The target was a bacterial alcohol dehydrogenase-like N-terminal domain-containing protein.

Target sequence: MTYAYGATAATNPLEKLTIQRRDVGHHDVKIDIAYCGVCHSDIHQVRSEWDGTQYPCVPGHEIVGRVTEVGKHVSKFHVGDLVGVGCIVDSCRHCTDCEEGLENYCDNMVGTYNFPTPDAPGYTLGGYSQHIVVDEKALLQIEI

Starting minibinder: SDERVLENIRLARRLARDAGEERLRRKAESMIRRWYRKRRQGESVERLRHKANVLIMIAERLLN

Here is the predicted structure of the unmutated complex.
Amino acid sequence: MTYAYGATAATNPLEKLTIQRRDVGHHDVKIDIAYCGVCHSDIHQVRSEWDGTQYPCVPGHEIVGRVTEVGKHVSKFHVGDLVGVGCIVDSCRHCTDCEEGLENYCDNMVGTYNFPTPDAPGYTLGGYSQHIVVDEKALLQIEI
Amino acid sequence: SDERVLENIRLARRLARDAGEERLRRKAESMIRRWYRKRRQGESVERLRHKANVLIMIAERLLN
Repeated sequence: MTYAYGATAATNPLEKLTIQRRDVGHHDVKIDIAYCGVCHSDIHQVRSEWDGTQYPCVPGHEIVGRVTEVGKHVSKFHVGDLVGVGCIVDSCRHCTDCEEGLENYCDNMVGTYNFPTPDAPGYTLGGYSQHIVVDEKALLQIEI
Repeated sequence: SDERVLENIRLARRLARDAGEERLRRKAESMIRRWYRKRRQGESVERLRHKANVLIMIAERLLN
């Protein structure tokens, strides 16, 4: 379990929540979040301005943090690396867009928050939290 | 509503145009065609809603 900030309804303020993250799988990376930027989209989603927001809603897709755990098959990232996560946390990896490194355009991408997923609670929870678990393909290396 | 989903896809298209992102704009146009097809066939547009929201998010970050 970890702490997060989110809204429990479209008219409620952001409040402290307890959330669950999935365990680190073979291709996953766990990130302790140092910073998460605030975007206009966070407000739009939390207020259900696009209709269909799942609550509780934990927004945030400008994530910066450090790797604390890597899955068995992860070789590109190591504990202590400074990394970022943007608008998506998964893609199909085999379409033309993915093969060109344009995963944001994948028809089967998974959004960083409030997007359907088989993991509990059935949709993604974003970066307004202490840590996140994402597939290594969603990570952006931040160089020093 | 289904019509709100179409409006959101059109917003994503406009934001992509304003950001100069032609591939993103074309993806939004493809989603508009899919919306009409799904409506004709009585299929749900809810997956298009989620995709449109992400496209809006991507486009808004590019404009900022």

All structures and binding effects here were computed rather than measured, so they could be mistaken.

## Candidate 1: R47D, N53M, I56V

In this binder, R47D, N53M and I56V together reduced predicted binding. The binder's Asn53 and Ile56 had rested against target Trp50, while its Arg47 grazed target Asp107 and Asn108. An aspartate near Asp107 might have been repelled, but the mutant could not be placed reliably on the target, leaving the cause open. The starting design remained the incumbent.

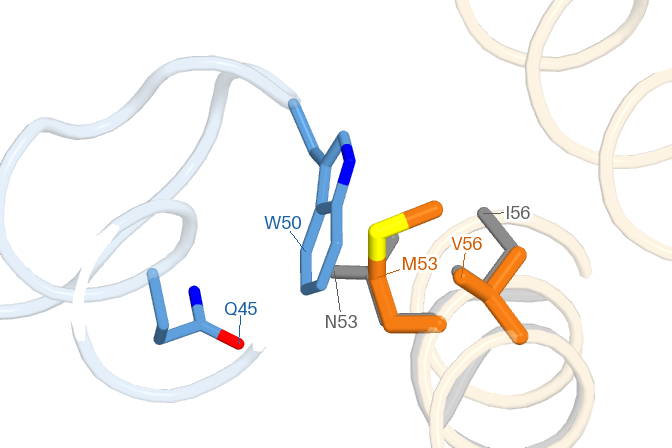
N53M and I56V beside target Gln45 and Trp50, with old side chains in gray, new ones in orange and target residues in blue. Throughout, dashed lines are the polar contacts of just the one model drawn; the text goes by what most predictions agree on, which may be fewer bonds.

## Candidate 2: R23Q, L24W, R61Y

With R23Q, L24W and R61Y in place, the binder was predicted to underperform the incumbent by a wide margin. Binder Arg23 had formed salt bridges with target Asp97 and Glu100, binder Arg61 had paired with target Glu62, and binder Leu24 had leaned on target Tyr105. Removing positive charges opposite those acids plausibly hurt, though no dependable model of the complex emerged.

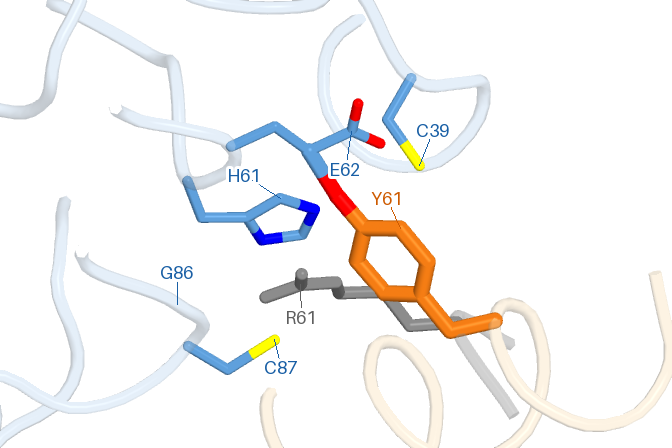
R61Y near target His61, Glu62 and Cys87.

## Candidate 3: R4K, H50Y

The R4K/H50Y mutant was expected to bind more avidly than the incumbent. Like the histidine before it, binder Tyr50 lay against target Phe115 and Pro116, but the longer side chain also hydrogen-bonded to the target's Gly52 backbone. Binder Lys4 traded arginine's salt bridge with target Asp51 for simple contact there and a hydrogen bond to the target's Glu49 backbone. Either swap could have supplied the gain, and both were carried forward.

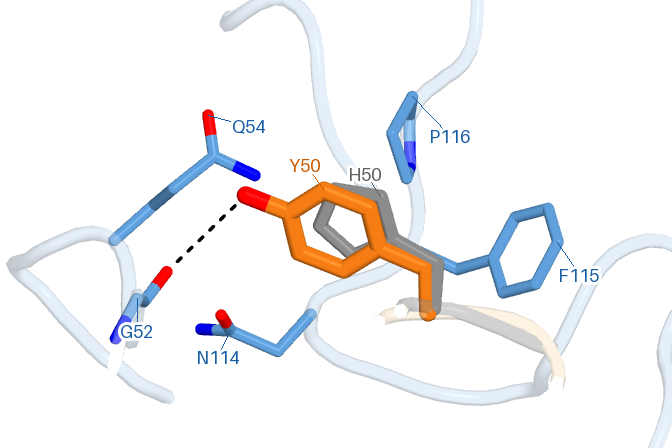
H50Y near target Gly52, Phe115 and Pro116.

## Candidate 4: K27W, R61L

With K27W and R61L, the modelled affinity fell. Binder Trp27 touched target Asn104, Tyr105 and Met109, but gave up lysine's salt bridges to target Asp97 and Asp107 and its bond to the Tyr105 backbone. Binder Leu61 stayed against target His61 and Glu62 without arginine's hydrogen bond to the His61 backbone. Hydrophobic contact seemed a poor substitute for these polar links, and the pair was dropped.

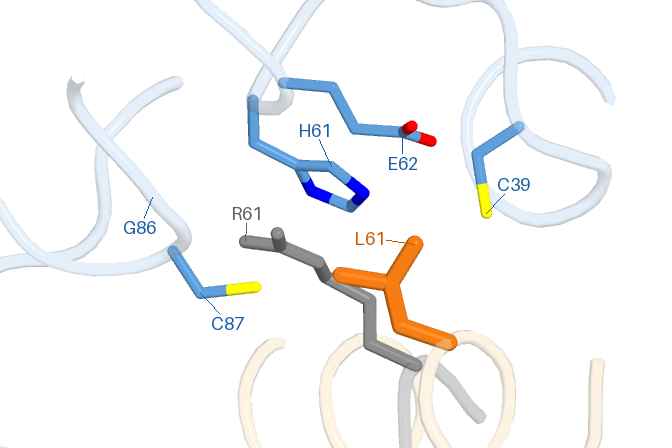
R61L beside target Cys39, His61 and Glu62.

## Candidate 5: N53K, E60L, R61L

N53K, E60L and R61L vs. the incumbent: far weaker, as computed. Leucines could not reproduce the hydrogen bonds from binder Glu60 to target Ser41 or from binder Arg61 to target His61, and N53K put a charge where the binder had met target Trp50. Any of these might have mattered, but the bound arrangement was too uncertain to tell.

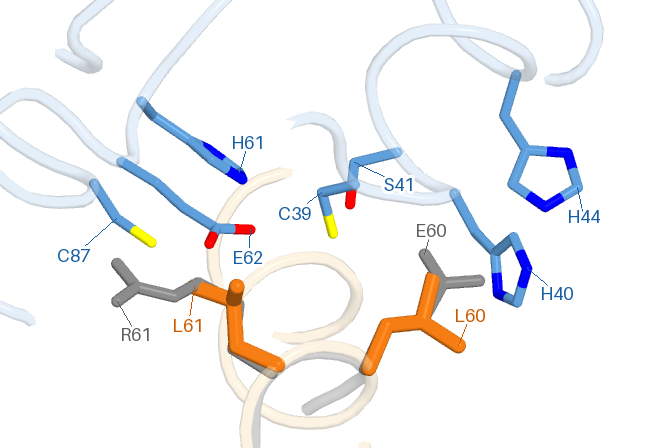
R61L and E60L near target Ser41, His61 and Glu62.

## Candidate 6: N53W

In this binder, N53W boosted predicted binding. The asparagine, on the binder's third helix, had touched only target Trp50. Tryptophan kept that contact and reached target Gln45, Gly52 and Asn114, suggesting that its broad ring filled space the asparagine had left open. Nearby, binder Arg49 shifted from the target's Trp50 backbone to a salt bridge and backbone hydrogen bond with target Asp51, while binder Tyr50 lost its bond to Gly52. This became the incumbent.

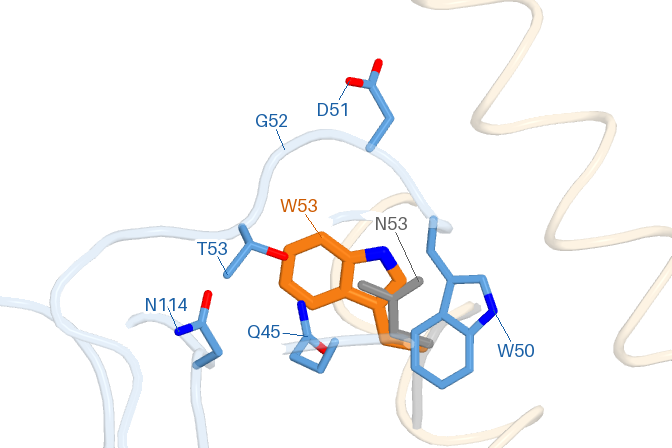
N53W among target Gln45, Trp50, Gly52 and Asn114.

## Candidate 7: W53Y

With W53Y in place, the binder underperformed the incumbent in the prediction. Tyrosine still met target Gln45 and Trp50 and added a hydrogen bond to the target's Asp51 backbone, while binder Arg49 lost its own bond to that backbone. The smaller ring also missed target Gly52 and Asn114, so coverage probably mattered beyond simply being aromatic.

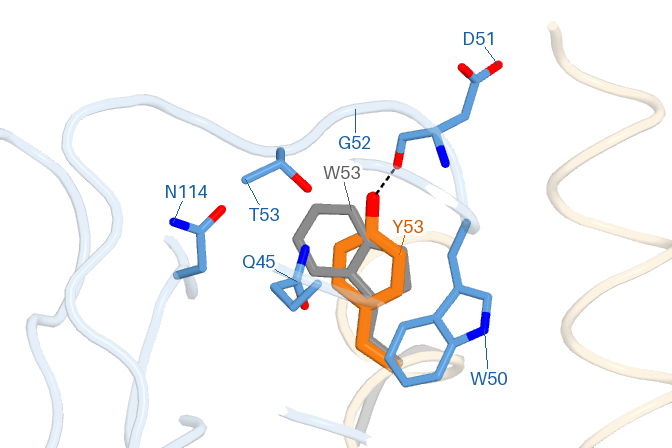
W53Y near target Gln45, Trp50 and Asp51.

## Candidate 8: I9V, W53N

The I9V/W53N mutant was expected to bind less avidly than the incumbent. Binder position 9 had no lasting contact with the target as either residue, and Asn53 again reached only target Trp50. Since this undid the isolated gain of candidate 6, losing the tryptophan was the likely cause.

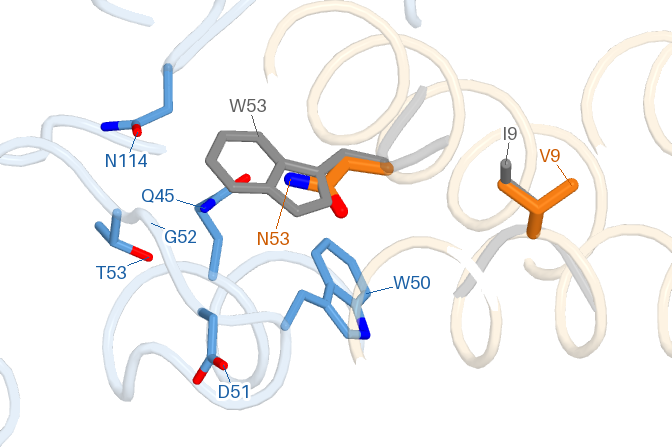
W53N and I9V, with target Gln45, Trp50 and Asn114.

## Candidate 9: R34N, I56Y

With R34N and I56Y, computed affinity fell sharply. Binder Asn34 lost arginine's salt bridge to target Asp107. Binder Tyr56 extended beyond target Trp50 to Ser41 and His44, but the binder's Ser1 and Lys4 lost contacts with the target's Trp50–Asp51 loop. The bulkier ring may have displaced the start of the first helix, although the two swaps were never separated.

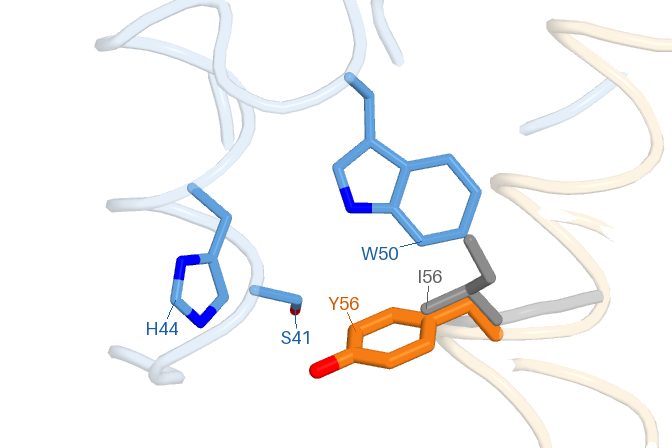
I56Y beside target Ser41, His44 and Trp50.

## Candidate 10: E21D, R47Y, L55Y

E21D, R47Y and L55Y vs. the incumbent: stronger, by prediction. In a binder loop, Asp21 kept glutamate's hydrogen bond to target Tyr105 and also settled against that residue. On the third helix, Tyr47 took over arginine's contact with target Phe115, and binder Tyr55 pressed on target Met109, which leucine had hardly reached. A closer fit at 21 or 55 could explain the gain, but no swap earned individual credit. All three entered the new incumbent.

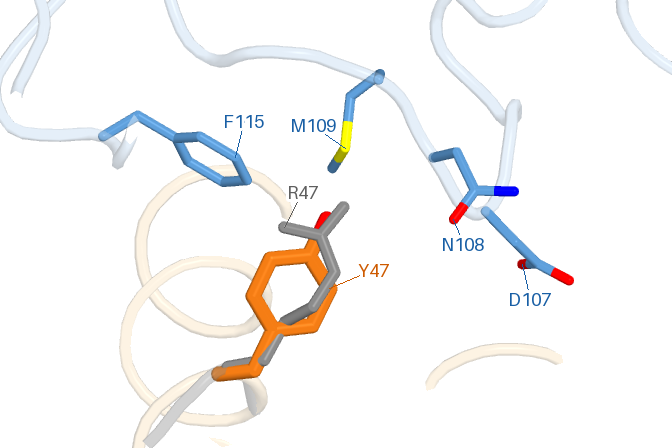
R47Y near target Asp107, Met109 and Phe115.

## Candidate 11: D21V

In this binder, D21V greatly reduced predicted binding. Valine's side chain could not accept a hydrogen bond from target Tyr105 as aspartate could, and it only brushed the residue. Because the swap came alone, it was good evidence that this small polar contact mattered.

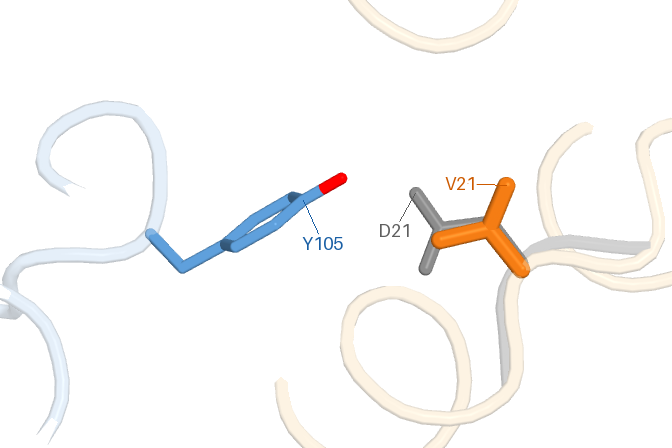
D21V beside target Tyr105.

## Candidate 12: K4Y, R23V, Y47A

With K4Y, R23V and Y47A in place, the modelled binder fell far short of the incumbent. Its Tyr4 touched target Trp50 and Asp51 as lysine had, whereas its Ala47 no longer reached target Phe115. Binder Val23 lost the salt bridges to target Asp97 and Glu100, and the hydrogen bonds from binder Asp21 and Lys27 to target Tyr105 also vanished. Disruption of that polar cluster seemed the likeliest explanation.

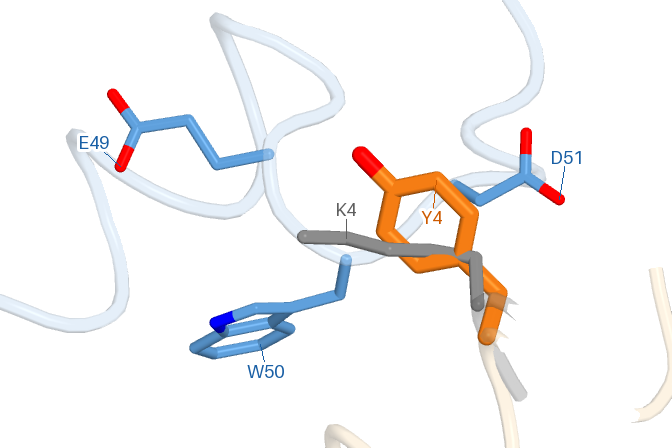
K4Y near target Glu49, Trp50 and Asp51.

## Candidate 13: L24I, Y47I, I58M

The L24I/Y47I/I58M mutant was expected to bind about as well as the incumbent. Binder Ile24 still met target Tyr105, and binder Met58 added Tyr105 to isoleucine's contacts with target Cys87 and Asn104. Meanwhile, binder Ile47 let go of target Phe115, and binder Lys51 lost its salt bridge to target Asp107. The changes were either minor or offsetting, and none was kept.

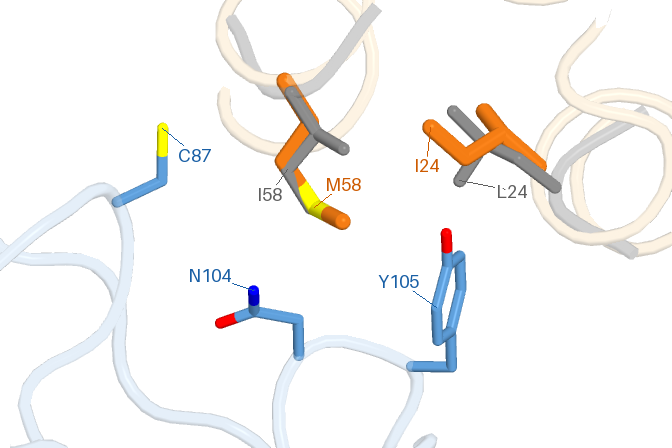
I58M and L24I near target Cys87, Asn104 and Tyr105.

## Candidate 14: L24W, K27Y, V54M

With L24W, K27Y and V54M, predicted affinity dropped steeply. The larger side chains reached further, binder Trp24 to target Asn104 and binder Met54 to target Cys87 and Ile88. However, binder Tyr27 lacked lysine's salt bridges, binder Arg23 parted from target Asp97, and binder Asp21 came away from target Tyr105. Lost charge and crowding could both have contributed.

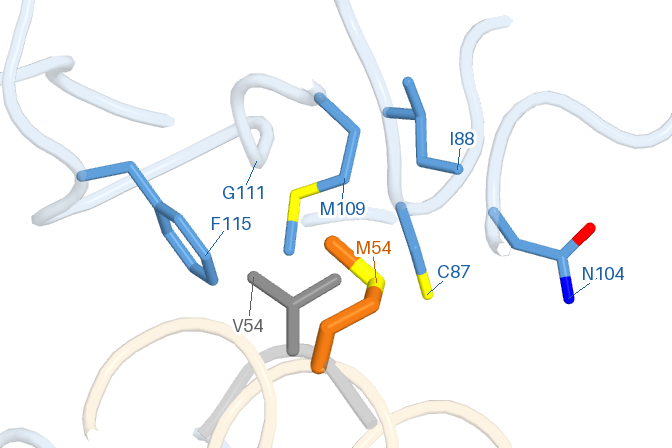
V54M among target Cys87, Ile88, Met109 and Phe115.

## Candidate 15: R23M, K27N

R23M and K27N vs. the incumbent: much weaker in the prediction. Both new residues on the binder's second helix still touched target Tyr105, but their predecessors' salt bridges to target Asp97, Glu100 and Asp107 were gone. Binder Asp21 also lost Tyr105. Neutral side chains apparently could not hold this acidic patch.

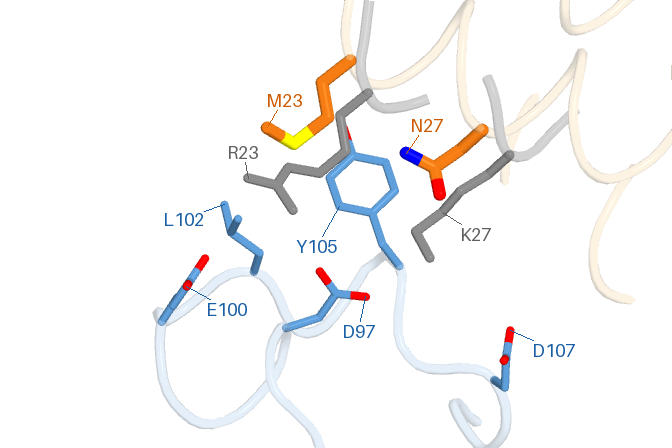
R23M and K27N facing target Asp97, Glu100, Tyr105 and Asp107.

## Candidate 16: D21T, R23K, E60I

In this binder, D21T, R23K and E60I reduced computed binding. Binder Thr21 did not stay on target Tyr105. Binder Lys23 kept the bridge to target Asp97 but missed Glu100 and Leu102, perhaps for lack of arginine's broad charged tip. Binder Ile60 exchanged a hydrogen bond with target Ser41 for contact with target Trp50. Each swap removed a polar link, so none could be singled out.

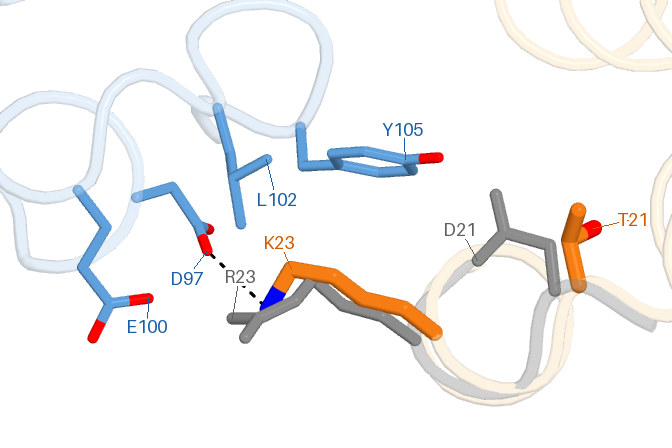
R23K and D21T near target Asp97, Glu100 and Tyr105.

## Candidate 17: R49M, W53N, E60M

With R49M, W53N and E60M in place, the binder was predicted to trail the incumbent badly. Its Met49 touched target Gly52 instead of pairing with Asp51, and its Asn53 retained only target Trp50. Binder Met60 spread over target His40, Ser41, His44 and Trp50 but lost the Ser41 hydrogen bond. These polar losses probably compounded the removal of the tryptophan.

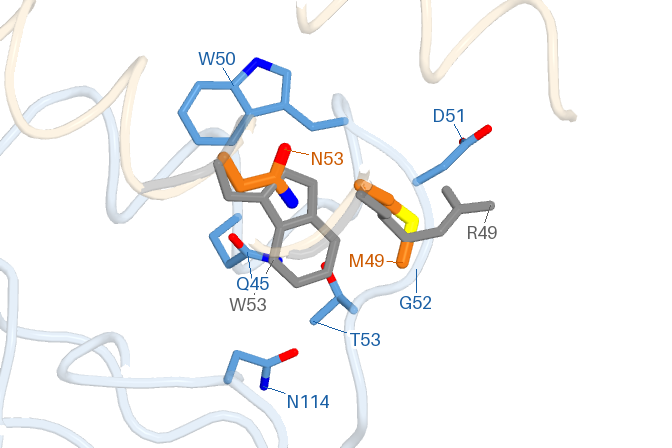
W53N and R49M near target Trp50, Asp51 and Gly52.

## Candidate 18: Y47W

The Y47W mutant was expected to bind much as the incumbent did. Tryptophan preserved the contact with target Phe115 and added target Pro116, suggesting room for a larger ring but little reward for it. The binder kept Tyr47.

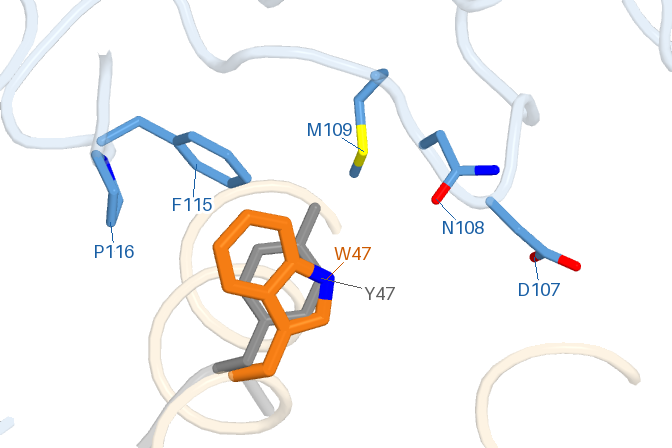
Y47W beside target Phe115 and Pro116.

The best design overall was candidate 10, which carried R4K, E21D, R47Y, H50Y, N53W and L55Y and was predicted to bind far better than the start.

Final sequence: SDEKVLENIRLARRLARDAGDERLRRKAESMIRRWYRKRRQGESVEYLRYKAWVYIMIAERLLN

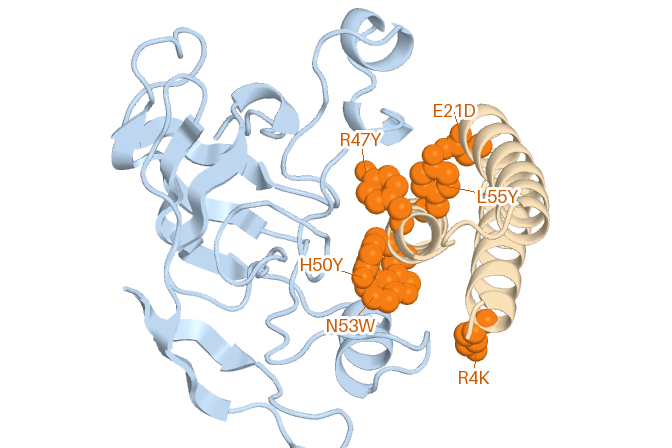
The final complex, with the target in pale blue, the binder in pale orange and side chains that differ from the start as orange spheres.

The predictions favored tryptophan at binder position 53, spanning target Gln45, Trp50, Gly52 and Asn114, and a hydrogen-bond acceptor such as aspartate at binder position 21, against target Tyr105. Single swaps supported both. Combined swaps pointed to keeping binder Arg23 and Lys27 opposite target Asp97, Glu100 and Asp107. With less certainty, they also favored the binder's Arg49, Glu60 and Arg61 as polar partners for target Asp51, Ser41 and His61, respectively.

Over target Met109, Phe115 and Pro116, the preferred binder offered aromatic and hydrophobic surface through Tyr50, Val54 and Tyr55, though their separate contributions were untested. Binder position 47 tolerated tyrosine or tryptophan, and positions 24 and 58 appeared to accept modest hydrophobic changes. The predictions disfavored shrinking the binder's Trp53 or trading its salt bridges and hydrogen bonds for hydrophobic bulk, even when the new side chains touched more of the target.